Researcher: An aspartate on a strand, met by an arginine and a tyrosine from the binder, marks this site on a carboxypeptidase regulatory-like domain-containing protein from Pseudomonadota.

The target is: MNTTAHLLLAAALLTAPAAFAHGPAFDCYLEGAGGVKCEAGFTDGSSAAGRTIQVRDSRGKVLLEGPVAADGSYRFQAPSGDYAVTFLGGDGHDATLQSFDITQ

The starting minibinder, 93 residues long, is: MKQEEIQALRAGMRLYLKVMRRAHRERRAAGRASPRVRRKAQELLALEREQIAQLEDLLADPERYSARDLRIARRYLALYRAMAASVEEVLAQ

In silico complex, binder last:
């Protein structure tokens, strides 16, 4: 029985390349009065206009969704409770922010 | 982290998106960004490097900051490093 070989195979499966230089550029912040503004694009400079942003509750239910505007923005009213905001960039360029990381 | 510092990071990201969308269009159309956009890209890179250095300094002294501030700083640092690498690519062509 060679348990060392199993550990090496597991380590190889966990080492995925990370290429963040060509991915999503996504941030959200509070604008007051319950407002949230998100800004989205891609690191290579291509536009995110028309891509989808989803706001999900803690159970994963989509509460809100809509397109990134031509200027790269998306605005919504913060739902009550914990939520997550996902930018669906496509081709592995998705990004998610948890509500506890969205600051003023 | 001070609110002014967070606002500067957000303004820097907005500037990045504006410059890089123009650079992207010009590279697609002509293979290379124009001299004017390349000058803006140089200015942007300098600002990004300044922000990266400030974030690195913050993270080098973590006992001064809350866990939330450290988490936010790590997220912006990763974002700014990716943005700077992309601007460097524009400038290297």
């Amino acid at each position: 029985m060679n348990t060392t070989a199993h550990l090496l195979l597991a380590a190889a499966l966990l080492t995925a390349p990370a290429a963040f230089a060509h991915g999503p550029a996504f941030d959200c912040y509070l604008e007051g009065a319950g407002g949230v503004k998100c800004e989205a694009g891609f690191t290579d400079g291509s536009s995110a206009a028309g891509r989808t942003i989803q706001v999900r509750d803690s159970r994963g239910k989509v509460l809100l969704e809509g397109p990134v505007a031509a200027d790269g923005s998306y605005r919504f009213q913060a739902p009550s409770g914990d939520y997550a905001v996902t930018f669906l960039g496509g081709d592995g360029h998705d990004a998610t922010l948890q509500s506890f990381d969205i600051t003023q | 982290m001070k609110q002014e510092e967070i606002q500067a990071l957000r303004a820097g990201m907005r500037l990045y998106l504006k410059v890089m969308r123009r650079a992207h269009r010009e590279r697609r159309a002509a293979g290379r960004a124009s001299p004017r956009v390349r000058r803006k890209a140089q200015e942007l890179l300098a600002l990004e490097r300044e922000q990266i250095a400030q974030l690195e300094d913050l993270l080098a002294d973590p006992e001064r900051y809350s866990a939330r501030d450290l988490r936010i700083a790590r997220r912006y640092l990763a974002l700014y490093r990716a943005m700077a690498a992309s601007v460097e690519e524009v400038l290297a062509q």

How do they fit together?

Modeller: All the structures and binding outcomes here are computed, and none has been measured. Binder helices 1 and 3 lie across target strands carrying that aspartate, D27, along with A25, Y29 and E39. They also reach the target's loop around T43 and its helical F100 and D101. Each design is compared with the baseline, the best one so far.

Researcher: Does the binder hold the target more tightly with R68Q?

Modeller: By prediction, yes, and this becomes the baseline. On helix 3, both arginine and glutamine hydrogen-bond to the backbone of target F100, while binder Q3 stops resting against target Q104. A shorter, neutral side chain may make the same bond more cheaply, but the contacts don't settle why it helps.

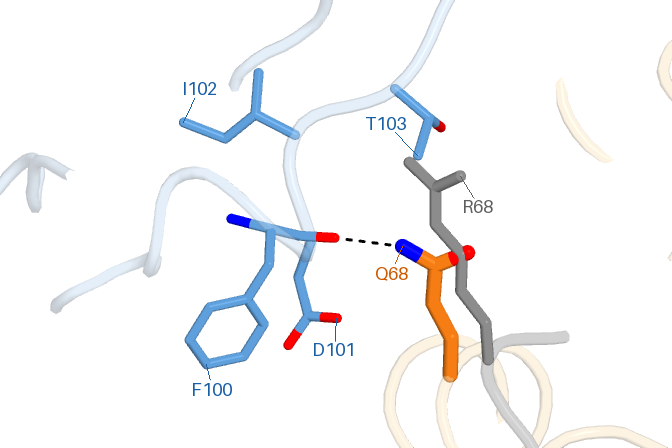
R68Q is shown with the old side chain gray, the new one orange, and target F100, D101, I102 and T103 blue. Dashes in these pictures mark polar contacts in a single prediction; the description keeps to bonds found in a majority of the models.

Researcher: Does A85T enhance binding?

Modeller: No, predicted binding is essentially unaltered, so alanine stays. Neither side chain makes a lasting target contact from this spot on helix 3, leaving threonine's hydroxyl without a partner across the interface.

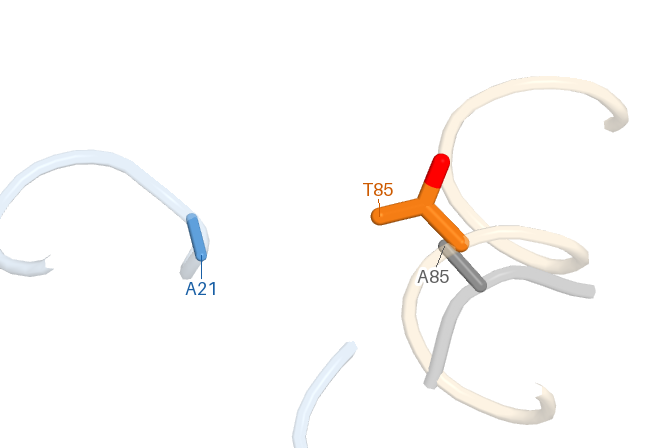
A85T is shown with target A21.

Researcher: Does R81Y improve complementarity at the interface?

Modeller: No, modelled binding is about the same, and the baseline stands. This helix 3 position trades a charge for an aromatic ring, but neither steadily engages the target.

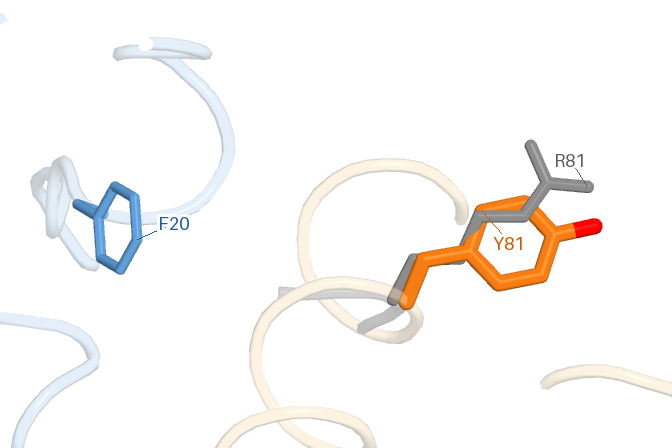
R81Y is shown with target F20.

Researcher: Does Y76P make the binder less sticky?

Modeller: Yes, far less in the prediction, so it is dropped. Binder Y76 lies against target D27 and hydrogen-bonds to it. With proline, the binder has no reliable placement on the target. Proline removes the ring and lacks the backbone NH a helix needs, so it probably disturbs helix 3 as well.

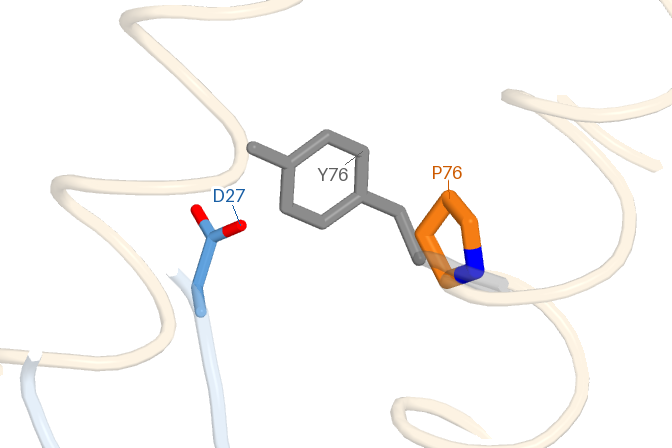
Y76P is shown with target D27.

Researcher: R10V: keep or toss?

Modeller: Toss; computed binding is far worse. From helix 1, R10 leans on target Y29 and hydrogen-bonds to the target's T103 side chain and the backbone of T103 and Q104. The valine design gives no trustworthy bound arrangement, plausibly because a short, nonpolar side chain cannot supply those bonds.

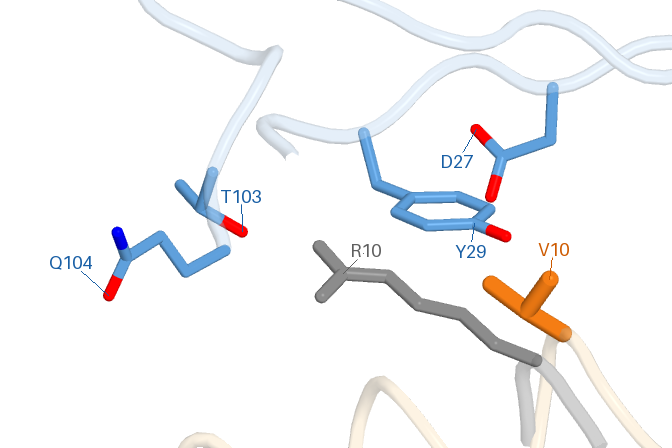
R10V is shown with target D27, Y29, T103 and Q104.

Researcher: Does R21G/R28Q tighten the grip?

Modeller: Seemingly yes; predicted binding improves, and both mutations join the baseline. On helix 1, R21 only grazes target G45, S47, D71 and G72, and glycine just brushes G45. Binder position 28 has no steady contact before or after. Shedding poorly engaged arginines may help, but the contacts don't explain the gain, and neither mutation can take the credit alone.

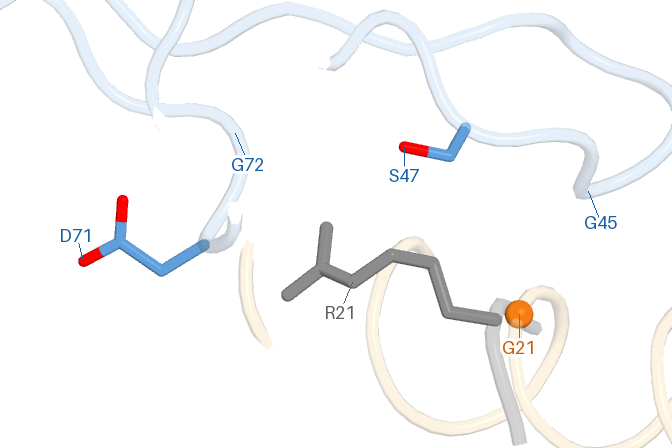
R21G is shown with target G45, S47, D71 and G72.

Researcher: Is binding enhanced by Q68H/I72R?

Modeller: No, it is predicted to stay similar, so neither is kept. Histidine preserves the hydrogen bond to the backbone of target F100. One turn along helix 3, isoleucine's packing against target D101 gives way to an arginine hydrogen bond with target T103. That may be an even trade, though the pair could hide opposing effects.

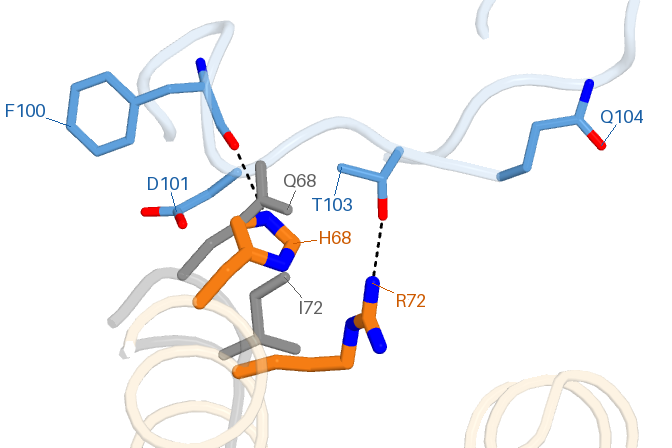
Q68H/I72R is shown with target F100, D101, T103 and Q104.

Researcher: Does R14K/R71Y make the surfaces fit better?

Modeller: No, modelled binding worsens greatly, and both arginines stay. On helix 1, R14 hydrogen-bonds to target Y29 and forms a salt bridge with target E39. Lysine still touches E39 but loses both bonds, and its charge sits near the like charge of target K37. On helix 3, tyrosine still touches target D101 but gives up R71's salt bridge to it and its packing against target F100. Either mutation could account for much of the loss.

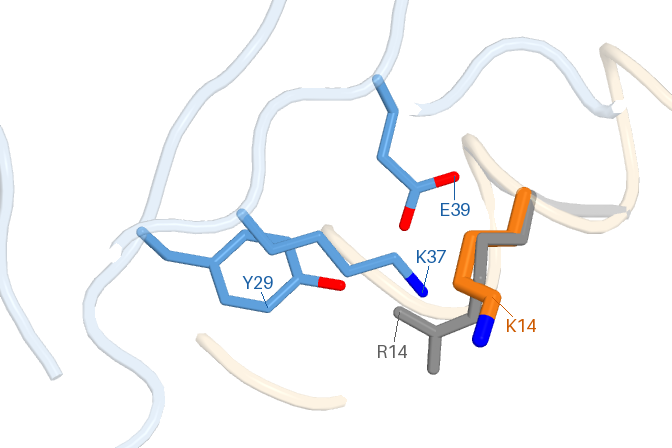
R14K is shown with target Y29, K37 and E39.

Researcher: With Y76W, does the binder become less sticky?

Modeller: No, it is predicted to become stickier, and W76 enters the baseline. Tryptophan lies against target D27 without tyrosine's hydrogen bond. Binder R10 gains a salt bridge to D27 and binder L17 settles against target G41, while binder M13 loses contact with target F26. One reading is that the larger ring preserves packing while freeing the aspartate for a charged partner.

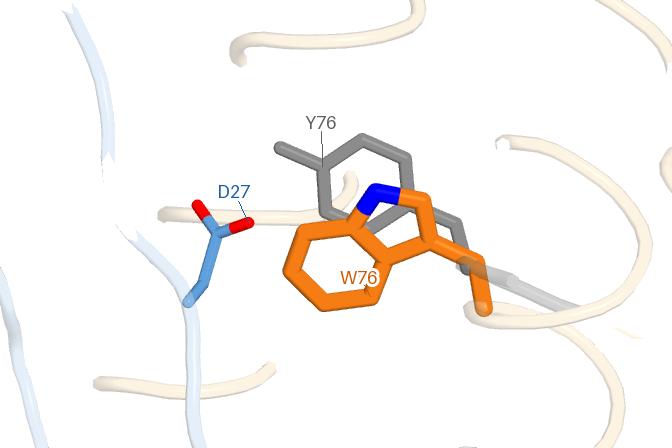
Y76W is shown with target D27.

Researcher: Keep or toss L17V/R71P, binding-wise?

Modeller: Toss; expected binding falls sharply, and the binder shifts on the target. On helix 1, leucine's contact with target G41 becomes valine's with target A25, E39 and A40. Proline loses R71's hold on target F100 and D101 and may distort helix 3. Binder R10 moves from target Y29 and T103 toward D27 and D101, and binder Q3 loses its bond to target Q104. The two mutations' shares can't be separated.

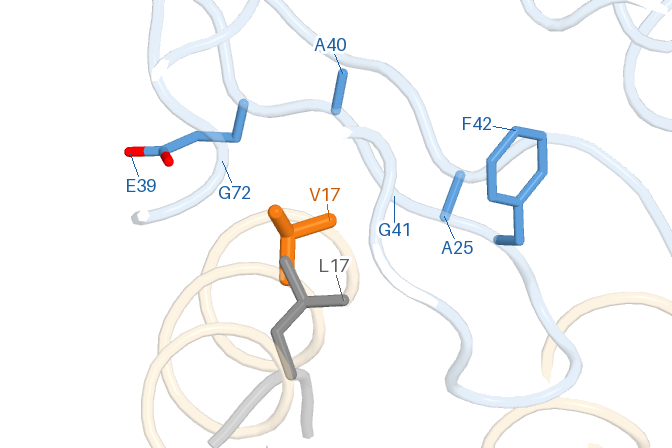
L17V is shown with target A25, E39, A40, G41, F42 and G72.

Researcher: Does the Q3L design hold on more tightly?

Modeller: Seemingly not; its computed grip stays similar, and glutamine remains. Near the start of helix 1, a hydrogen bond to the backbone of target Q104 is replaced by leucine packing against that residue. Either kind of contact appears adequate there.

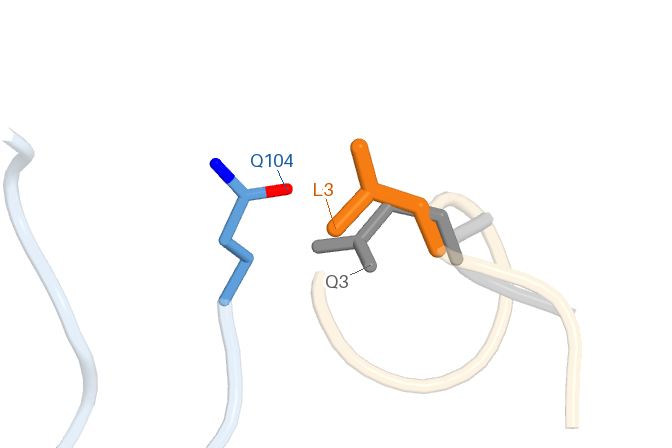
Q3L is shown with target Q104.

Researcher: Does Q68I enhance binding to the target?

Modeller: No, it reduces predicted binding and is set aside. Isoleucine only skims target F100 and D101, and its side chain cannot hydrogen-bond to the F100 backbone. Arginine, glutamine and histidine all make that bond, which suggests this position needs a donor.

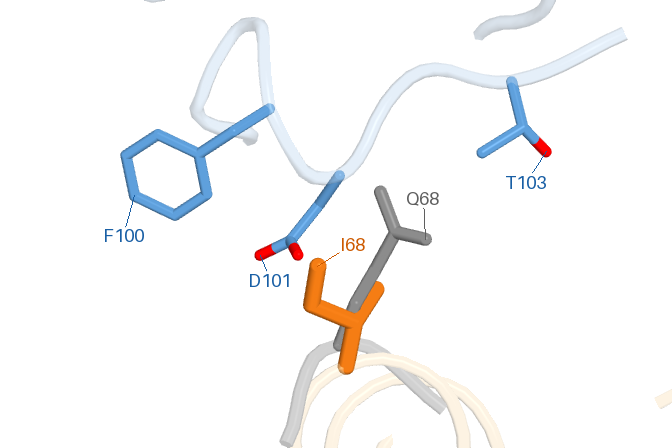
Q68I is shown with target F100, D101 and T103.

Researcher: Does R71N improve complementarity?

Modeller: No, modelled binding worsens, so arginine stays. Asparagine hardly reaches target D101, losing the salt bridge and the packing against target F100 and D101. This single mutation shows that R71 matters in its own right, probably through both reach and positive charge.

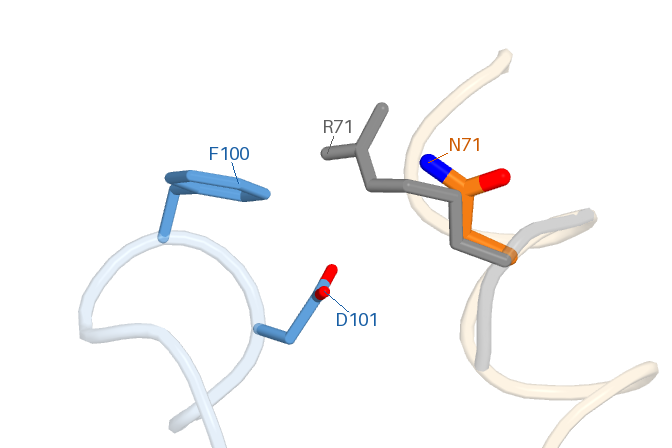
R71N is shown with target F100 and D101.

Researcher: Is the H24N/R71V design less sticky?

Modeller: Yes, much less by prediction, and it is discarded. On helix 1, H24 rests against target G45 and S46, whereas asparagine hydrogen-bonds to the backbone of target D44. Valine at 71 scarcely meets target D101, and binder A82 picks up packing against target T43. The missing salt bridge probably contributes, though H24N may add to the damage.

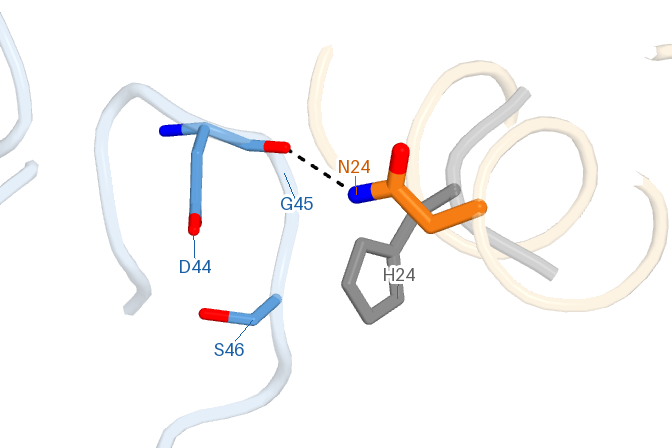
H24N is shown with target D44, G45 and S46.

Researcher: And A82L: keep or toss?

Modeller: Either, since computed binding is hardly affected; the baseline keeps alanine. Both side chains merely brush target T43 from helix 3, so the extra bulk finds no real packing. Binder S86 loses its hydrogen bond to the T43 backbone without an evident net cost.

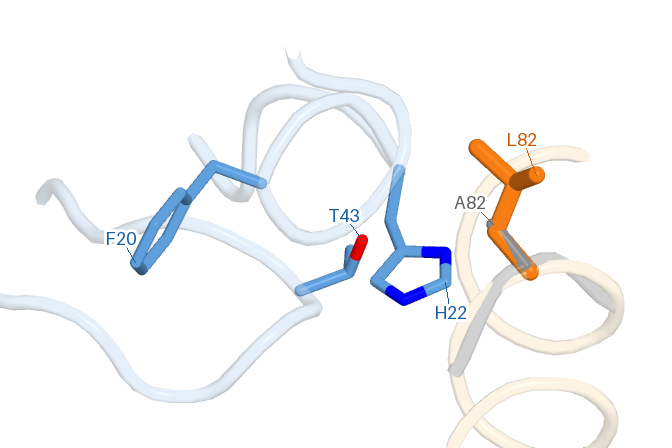
A82L is shown with target F20, H22 and T43.

Researcher: Does R75F give a tighter hold?

Modeller: Seemingly not; the predicted grip loosens greatly, and arginine stays. From helix 3, R75 forms a salt bridge with target D27, hydrogen-bonds to the backbone of target F26 and lies against target L97. Phenylalanine retains only the L97 contact, so the polar interactions appear to be what counts.

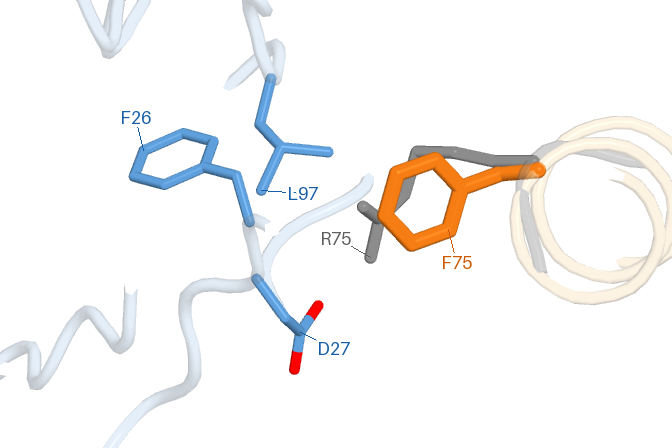
R75F is shown with target F26, D27 and L97.

Researcher: Does H24S/A85W enhance binding?

Modeller: No, expected binding is about level, and the baseline stands. Serine gives up histidine's packing against target G45 and S46 and only grazes target D44. Tryptophan reaches target A19 and A21, where alanine has no steady contact, and binder M13 comes away from target D27. A gain may offset a loss, or both mutations may matter little.

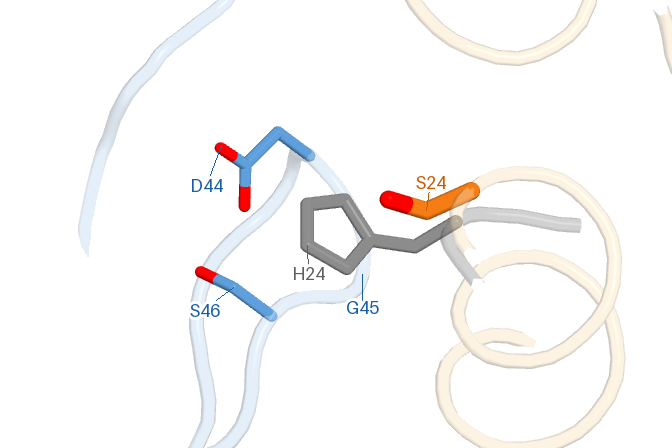
H24S is shown with target D44, G45 and S46.

Researcher: Does R75M/A85L improve the fit?

Modeller: No, modelled binding worsens, and neither is adopted. Methionine makes only glancing contact with target D27 and L97, without arginine's salt bridge or backbone bond. Leucine at 85, like alanine, has no lasting target contact. Given R75F, losing the arginine is the likelier cause, although this pair doesn't isolate it.

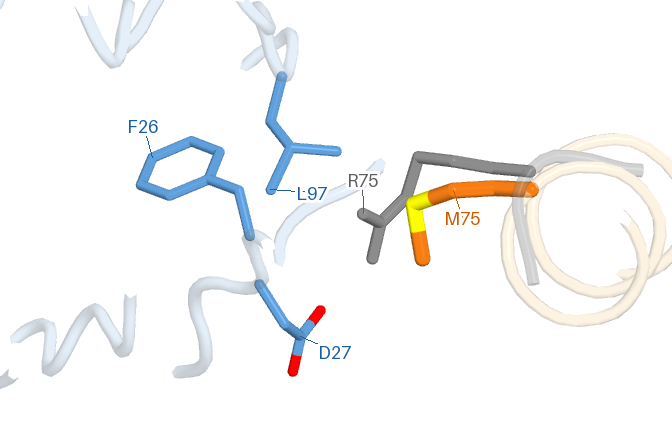
R75M is shown with target F26, D27 and L97.

Researcher: Does R81V cost any stickiness?

Modeller: No, the binder is predicted to be about equally sticky, and the baseline is unchanged. Neither residue at 81 steadily touches the target. Binder M13 regains contact with target F26, but that also occurs in designs that fare worse, so it seems a poor guide.

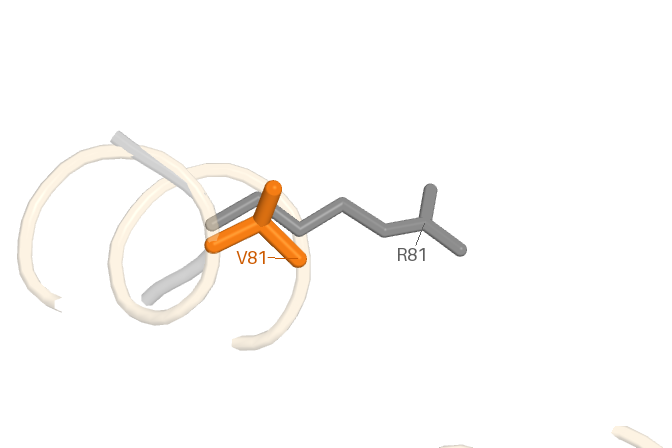
R81V is shown with no target residue close enough to draw.

Researcher: Which design comes out best overall?

Modeller: The one carrying R21G/R28Q/R68Q/Y76W. It is predicted to bind far better than the start, with a confidently modelled interface.

Its sequence is: MKQEEIQALRAGMRLYLKVMGRAHRERQAAGRASPRVRRKAQELLALEREQIAQLEDLLADPERYSAQDLRIARRWLALYRAMAASVEEVLAQ

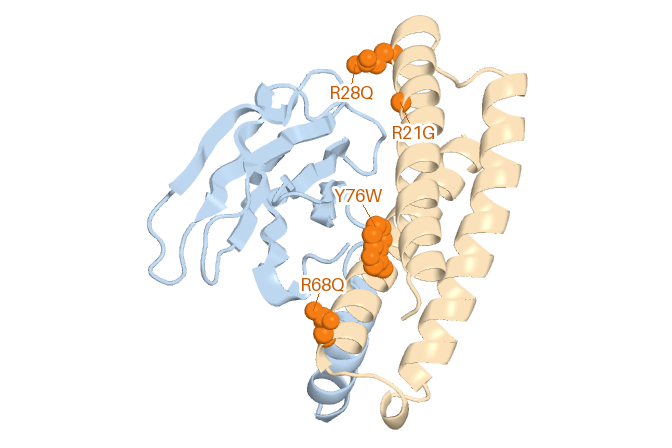
The final complex is shown with the target pale blue, the binder pale orange and the side chains that differ from the start as orange spheres.

Researcher: What does this target want from a binder?

Modeller: The predictions favor long, positive side chains placed against its acidic residues: binder R10 and R75 at target D27, binder R71 at target D101, and binder R14 at target E39, though R14 is only changed as part of a pair. They also favor an aromatic ring at binder position 76, tryptophan over tyrosine, and a donor such as glutamine at 68 for the target's F100 backbone. Binder M13, Y16, L17 and L79 supply packing around these, but none is varied alone.

Arginine without a firm partner seems dispensable, since the binder fares better with G21 and Q28 together. Binder positions 3, 81, 82 and 85 accept their single mutations with little change. The predictions argue against proline in the contacting stretch of helix 3, a nonpolar side chain at 68, and replacing a salt-bridging arginine with an uncharged residue, even one that still touches the target.